Substitutions in a nanobody directed at a Paenibacillaceae DUF5678 protein

The target was a DUF5678 domain-containing protein from Paenibacillaceae: MDGDLILMKQFKVFIEHEDTWHSFGTFQADNSEMALELARSSKRELIDQYSFTEEELPFINMEVEELPS

The starting binder was a nanobody, numbered sequentially along its chain: QVQLVESGGGLVQPGGSLRLSCVASGFSFSSNPPVLVGWFRQAPGKEREGLSLIFLGESGLTSYSDSVKGRFTISRDNAKNTVYLQMNSLKPEDTAVYYCVAVFVRPGGKTDYWGQGTQVTVSS

The two are predicted to dock like this:
Amino acid sequence: MDGDLILMKQFKVFIEHEDTWHSFGTFQADNSEMALELARSSKRELIDQYSFTEEELPFINMEVEELPS
Amino acid sequence: QVQLVESGGGLVQPGGSLRLSCVASGFSFSSNPPVLVGWFRQAPGKEREGLSLIFLGESGLTSYSDSVKGRFTISRDNAKNTVYLQMNSLKPEDTAVYYCVAVFVRPGGKTDYWGQGTQVTVSS
């Protein structure tokens, strides 16, 4: 099972908005880098939930935590 | 409506090679969406096994299961809305139905779309 972990891991992504860290959500991915890329690409959710402008999107600070399987 | 169509399967000798194709419709790779596309397989009597994924965003990050690392290569052609799986050094154990999958990931969930599958048989 562990050697075939395509989409078996979950990552909680946190974003910083107005000097406060928020849980953005949980992403299924193979590794933390992929989870962060998925999070950065979730533009509609970032804009709709946190009112980021498109110009702000590249500058959002994010952190990631791998969740226990 | 998202659809995925696999092709390129067939019969091949051990040690041989095949290239699978997955043509997607209903969304565009060229927009670099937050979508993972990749390949799973299922042999008779076994559970479905994930093989490889490619992130359609600009980074193009890839991942592979240990069972195929070094033998299989995933790639994409955005202009053709197509993902490929190049399979080298094929073994009888690779015999399975191969499925293309597109995974639309969002915070807290995902939506999967599956192709109908293409048979790969590795046998003398």

All structures and all effects of substitutions were inferred from computational predictions, and none was measured.

The first step, p.Val105Pro in the binder's CDR3, was predicted to destabilize the complex. Valine had rested against target Phe27 and Leu38, whereas the variant could not be placed reliably. Proline may have bent the loop away from this hydrophobic patch. The starting design remained the parent.

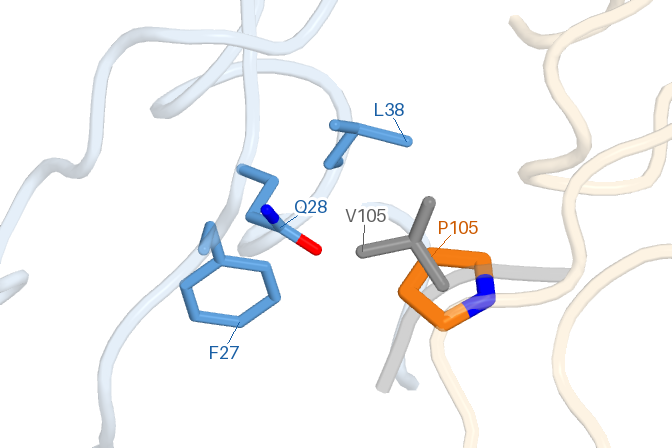
The p.Val105Pro variant is laid onto the parent's pose, with the old side chain gray, the new one orange and target Phe27, Gln28 and Leu38 blue. Throughout, dashed lines are the polar contacts of just the one model drawn; a bond that most other predictions lack is treated as absent in the text.

In CDR2, p.Leu61Asn lowered predicted affinity. Leucine had lain across Glu33, Met34 and Glu37 on a target helix. No dependable binding mode emerged with asparagine, which was probably too polar to cover that surface.

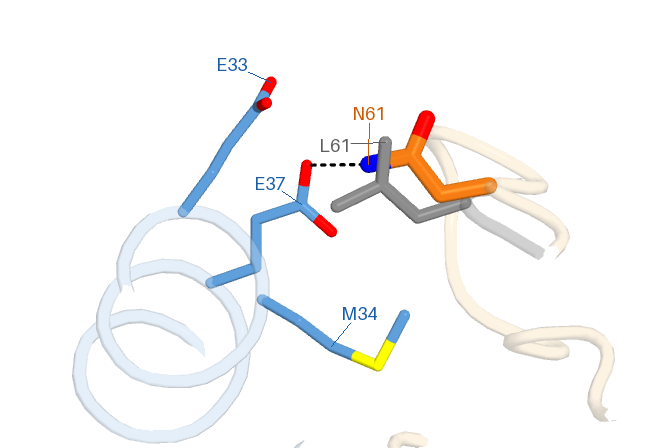
Target Glu33, Met34 and Glu37 are shown with p.Leu61Asn.

Predicted affinity also decreased with p.Val103Glu in CDR3. Valine had contacted target Leu7, and the variant's placement was uncertain. Burying a carboxylate against leucine would plausibly cost hydration without supplying a polar partner.

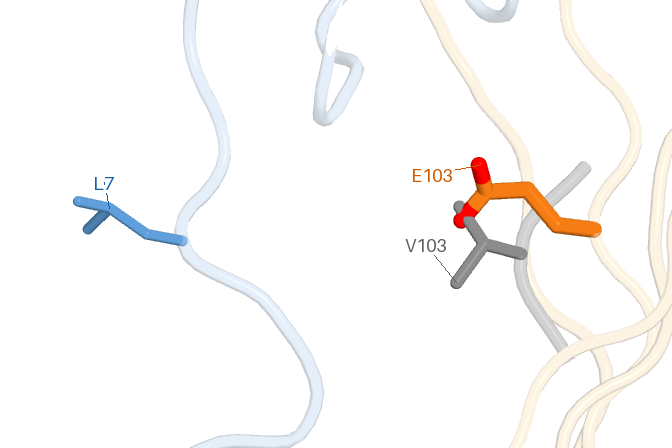
The p.Val103Glu substitution appears beside target Leu7.

The CDR3 substitution p.Pro107Arg left predicted affinity essentially unchanged and was not kept. Arginine preserved proline's packing against target Phe24, Phe27 and Glu45 and added hydrogen bonds to target Gln49 and the Phe24 backbone. Among other rearrangements, binder Leu36 lost contact with target Met34 and Leu38, possibly offsetting the gains.

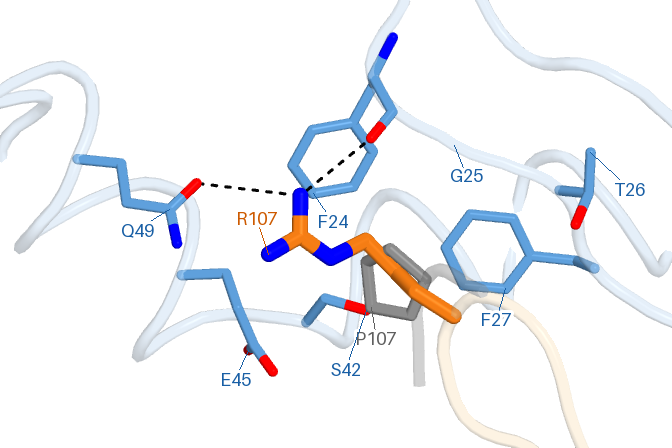
Target Phe24, Phe27, Glu45 and Gln49 are among the residues drawn around p.Pro107Arg.

At the neighboring position, p.Arg106Lys made no appreciable difference to predicted affinity, and the parent was retained. Both residues only grazed target Thr26 and Phe27, with arginine also brushing Glu45, so little seemed to depend on this exchange.

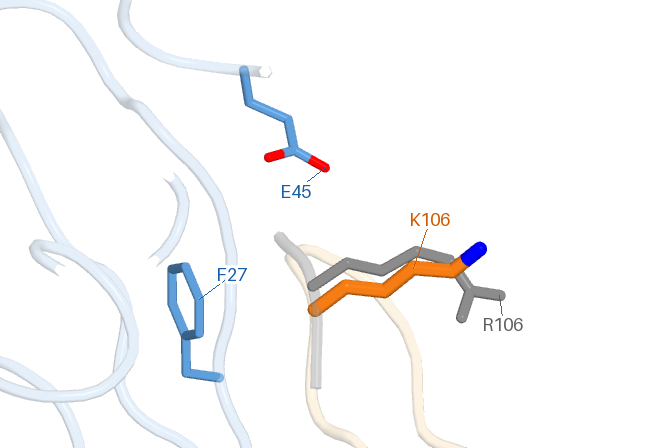
The p.Arg106Lys site is shown with target Phe27 and Glu45.

Predicted affinity was lower with p.Phe55Arg in CDR2. The ring had packed against target Glu37 and Leu38, and the variant had no well-defined pose. Although arginine could in principle pair with the glutamate, nonpolar packing appeared more valuable.

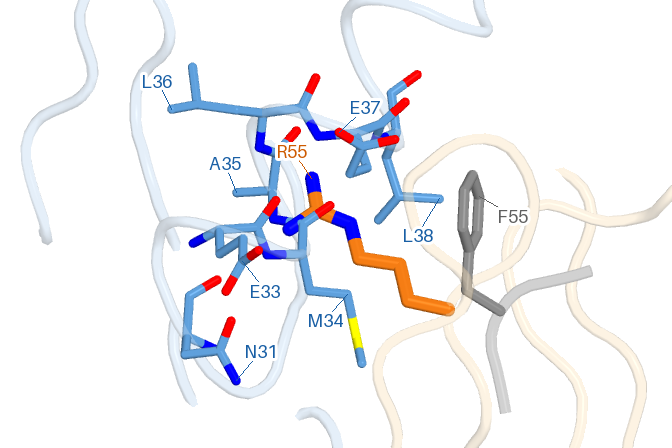
The p.Phe55Arg variant is overlaid on the parent's pose near target Met34, Glu37 and Leu38.

The next step, p.Lys110Arg in CDR3, was predicted to stabilize the complex and became the parent. Lysine had simply leaned on target Gln28, whereas arginine hydrogen-bonded to it and reached target Leu7. The broad guanidinium group, able both to donate bonds and to pack, apparently outweighed a lost contact between binder Val105 and target Phe27.

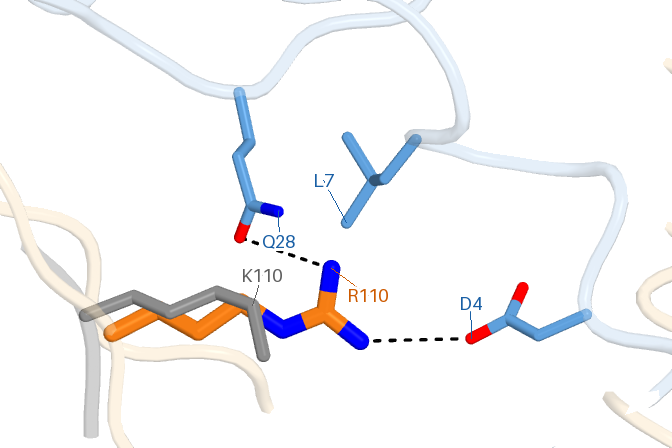
Target Asp4, Leu7 and Gln28 surround p.Lys110Arg.

Against this new parent, p.Arg110Asn sharply decreased predicted affinity. The variant could not be positioned with confidence, and asparagine was probably too short to reproduce arginine's contacts with target Leu7 and Gln28.

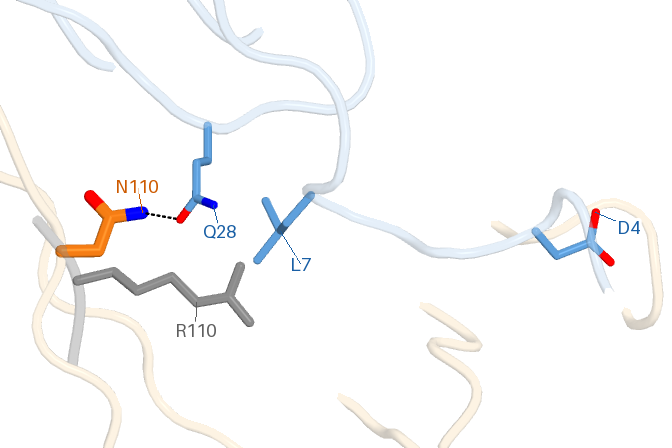
The p.Arg110Asn substitution is drawn with target Asp4, Leu7 and Gln28.

In CDR2, p.Leu53Ile was predicted to destabilize the complex greatly. Leucine had fitted against target Ile6 and Leu7, but its isomer yielded no trustworthy pose. The site therefore seemed sensitive to where the side chain branched.

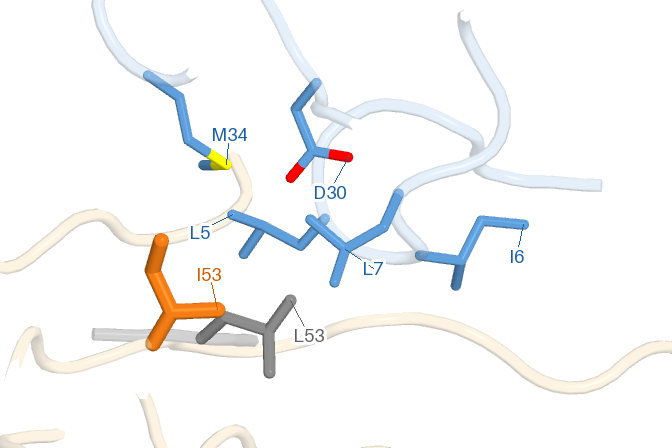
Target Ile6, Leu7, Asp30 and Met34 are shown around p.Leu53Ile.

Predicted affinity increased with p.Gly108Asn in CDR3, which was carried forward. Asparagine kept glycine's main-chain hydrogen bond with target Thr26 and added a side-chain bond to the same residue's backbone, while binder Val105 regained target Phe27. The added bond may have secured the loop against the target strand.

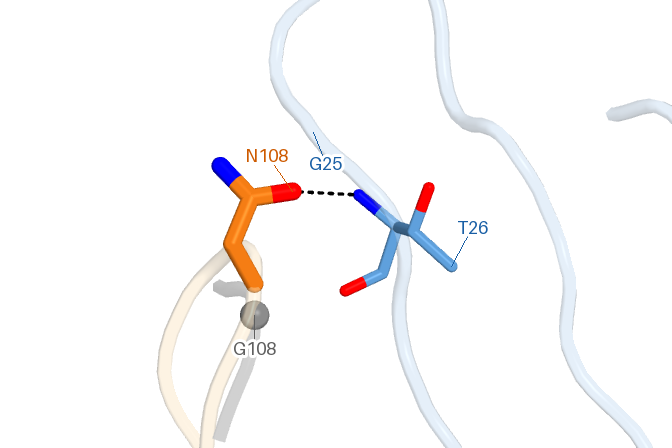
The p.Gly108Asn site appears beside target Gly25 and Thr26.

With p.Arg110Gln, predicted affinity was far lower. Glutamine still packed against target Gln28 but lacked arginine's hydrogen bond to it. Together with the lysine and asparagine results, this suggested a preference for arginine's reach and donor geometry, perhaps aided by its charge.

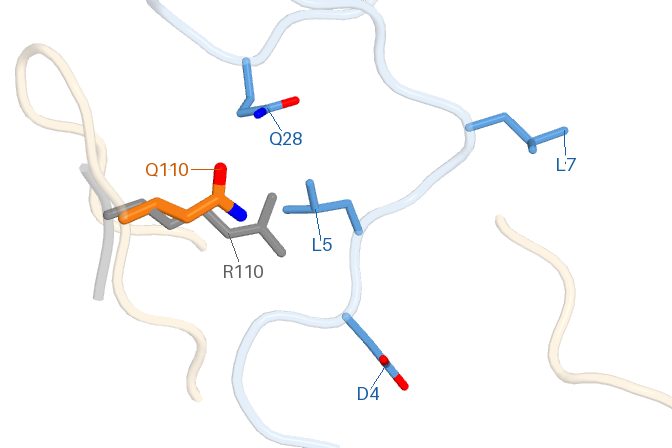
Target Asp4, Leu7 and Gln28 are drawn with p.Arg110Gln.

The CDR1 substitution p.Leu36Tyr caused a large decrease in predicted affinity. Tyrosine kept leucine's contact with target Met34 but traded target Leu38 for Leu7. Binder Leu61 and Val105 lost target Glu37 and Phe27, respectively, although binder Glu58 gained a backbone hydrogen bond to that glutamate. The larger ring may have pushed neighboring contacts apart.

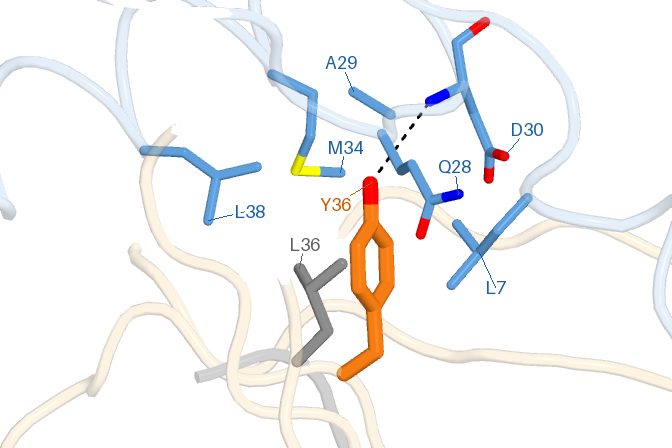
The p.Leu36Tyr substitution is shown among target Leu7, Met34 and Leu38.

Likewise, p.Val105Tyr was predicted to destabilize the complex strongly. Tyrosine retained valine's packing against target Phe27 and Leu38, and it both touched target Gln28 and hydrogen-bonded to its backbone. These contacts did not explain the loss, though crowding was possible.

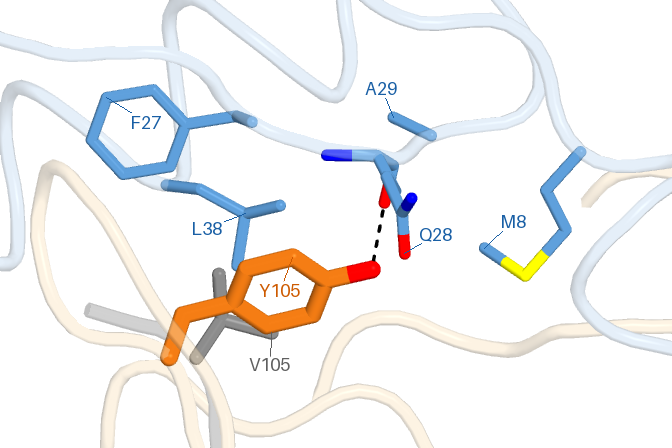
Target Phe27, Gln28 and Leu38 appear around p.Val105Tyr.

Predicted affinity held steady with p.Leu61Lys, which was not adopted. Lysine formed salt bridges with target Glu33 and Glu37 but gave up target Met34, and binder Leu36, Leu53 and Ser63 also lost contacts. Its charge and long aliphatic stem may have compensated in a way that asparagine could not.

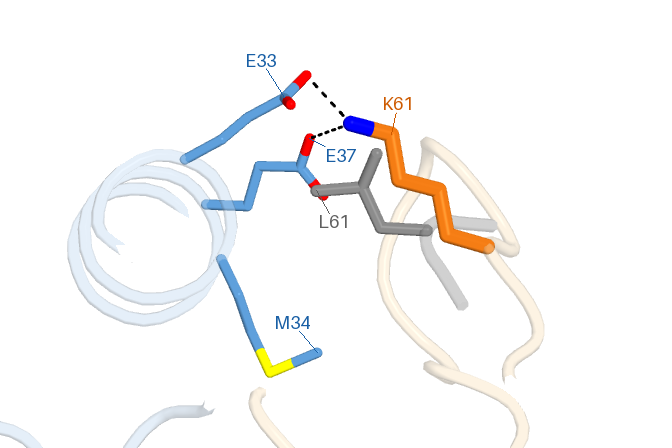
The p.Leu61Lys site is drawn with target Glu33, Met34 and Glu37.

Predicted affinity was higher after p.Asn108Asp, and this variant became the parent. Aspartate made the same hydrogen bonds to target Thr26 as asparagine, while binder Phe55 gained a contact with target Ser41. A subtle repositioning may have helped, but the local contacts offered no explanation.

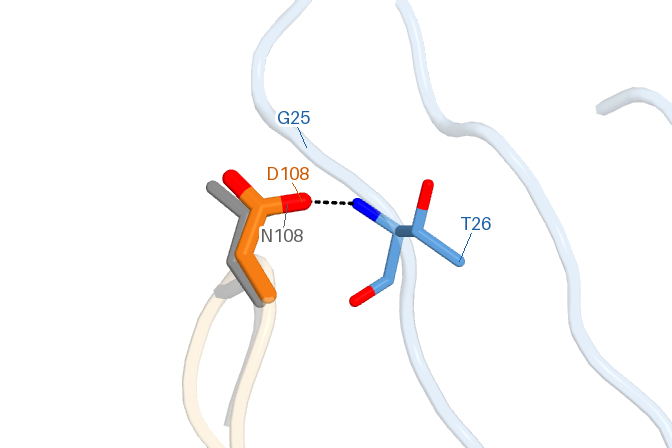
Target Gly25 and Thr26 are shown next to p.Asn108Asp.

The following step, p.Phe55Leu, decreased predicted affinity. Leucine still met target Glu37 and Leu38 but no longer reached Ser41. As with arginine earlier, the result pointed to the value of a broad nonpolar ring along this helix.

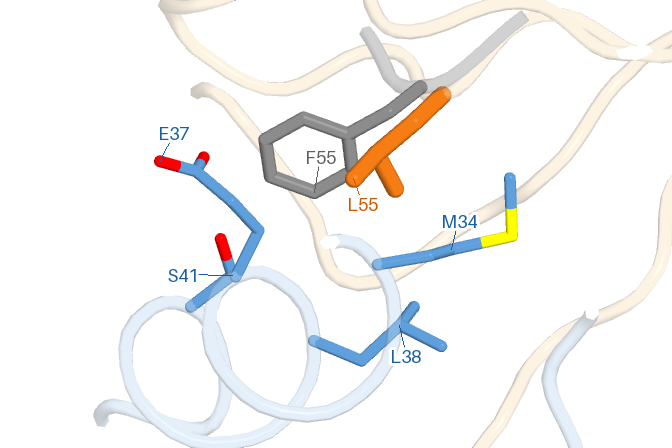
The p.Phe55Leu substitution appears with target Met34, Glu37, Leu38 and Ser41.

Also in CDR2, p.Ser59Gln was predicted to destabilize the complex. Serine had only skimmed target Glu37, and glutamine made similarly marginal contact with target Glu33 and Glu37, leaving the cause unclear.

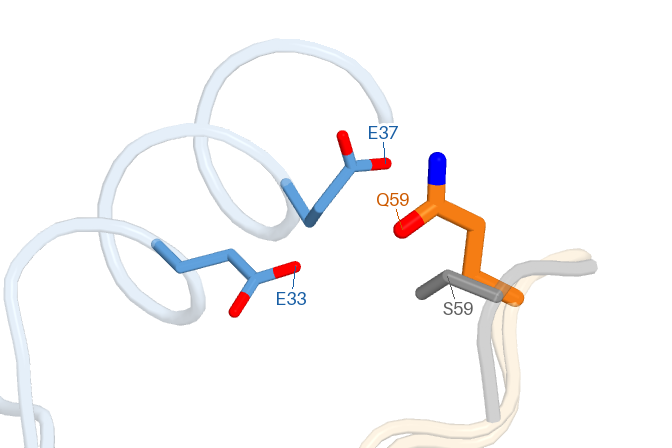
Target Glu33 and Glu37 are drawn near p.Ser59Gln.

In CDR1, p.Pro34Ser gave lower predicted affinity. Proline had rested on target Ser41 and Ser42, whereas serine kept only Ser41 and hydrogen-bonded to its backbone. Binder Pro33 gained contact with that residue as binder Phe55 lost it. The new bond apparently did not replace proline's packing or rigidity.

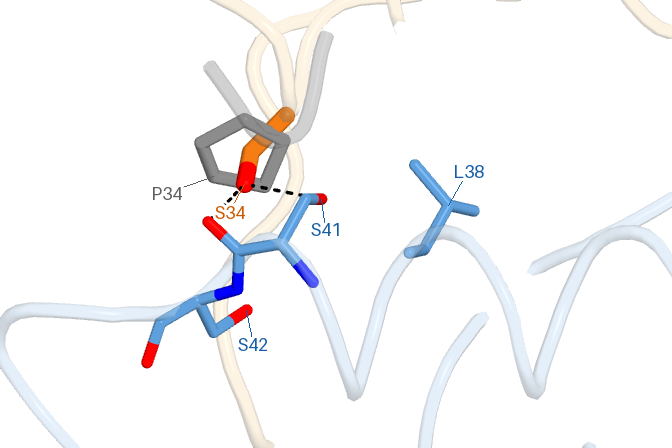
The p.Pro34Ser site is shown with target Leu38, Ser41 and Ser42.

When p.Leu53Ile was repeated in the current parent, predicted affinity again decreased steeply. Isoleucine met target Met34 instead of Ile6 and Leu7, and the binder shifted. Binder Val35 picked up target Leu38 and Ser41, but binder Pro34 lost Ser41 and binder Leu36 lost Met34 and Leu38. Leucine's shape thus seemed to help set the whole orientation.

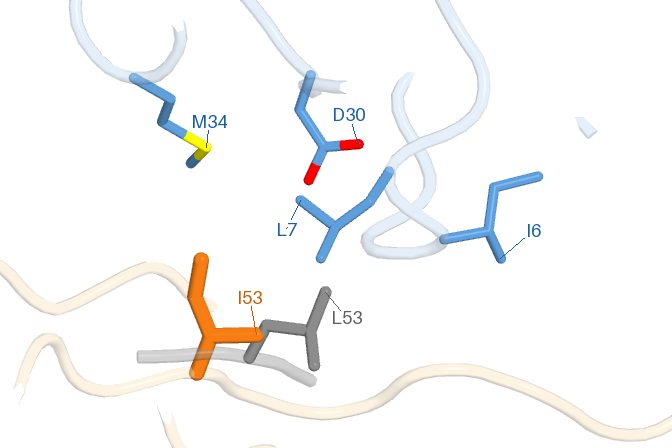
Target Ile6, Leu7, Asp30 and Met34 surround p.Leu53Ile.

The best design overall carried p.Gly108Asp + p.Lys110Arg. Its predicted affinity was far higher than that of the starting design, although confidence in the modelled interface was only moderate. Its sequence was: QVQLVESGGGLVQPGGSLRLSCVASGFSFSSNPPVLVGWFRQAPGKEREGLSLIFLGESGLTSYSDSVKGRFTISRDNAKNTVYLQMNSLKPEDTAVYYCVAVFVRPDGRTDYWGQGTQVTVSS

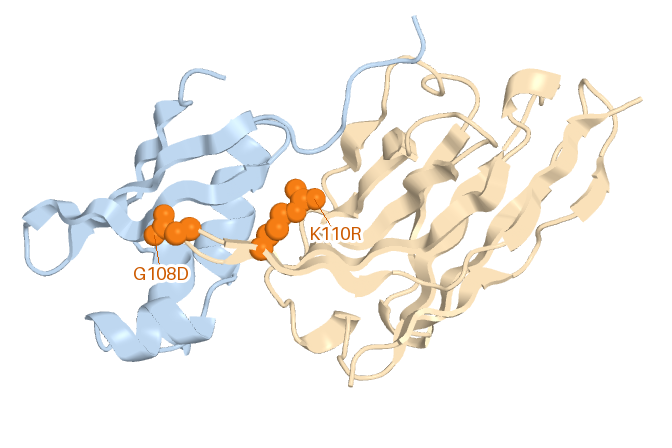
The final complex is shown with the target pale blue, the binder pale orange and the side chains of binder Asp108 and Arg110 as orange spheres.

Taken together, the predictions favored closely fitted hydrophobic packing bordered by specific hydrogen bonds. Binder Leu53 and Val103 covered the target's Ile6 and Leu7 loop segment. Binder Pro34, Leu36, Phe55 and Leu61 lined the target from Glu33 to Ser42, and binder Val105 and Pro107 met target Phe27. The preferred polar residues were aspartate at binder position 108, bonded to the target Thr26 backbone, and arginine at 110, bonded to target Gln28. Binder Ser63 bonded to target Asp30 but was never varied.

The predictions disfavored tyrosine at binder positions 36 and 105, isoleucine at 53, proline at 105, glutamate at 103, amides at 59, 61 and 110, and the tested replacements of Pro34 and Phe55. Added hydrogen bonds or salt bridges generally brought no predicted benefit when packing against the target helix was lost in exchange.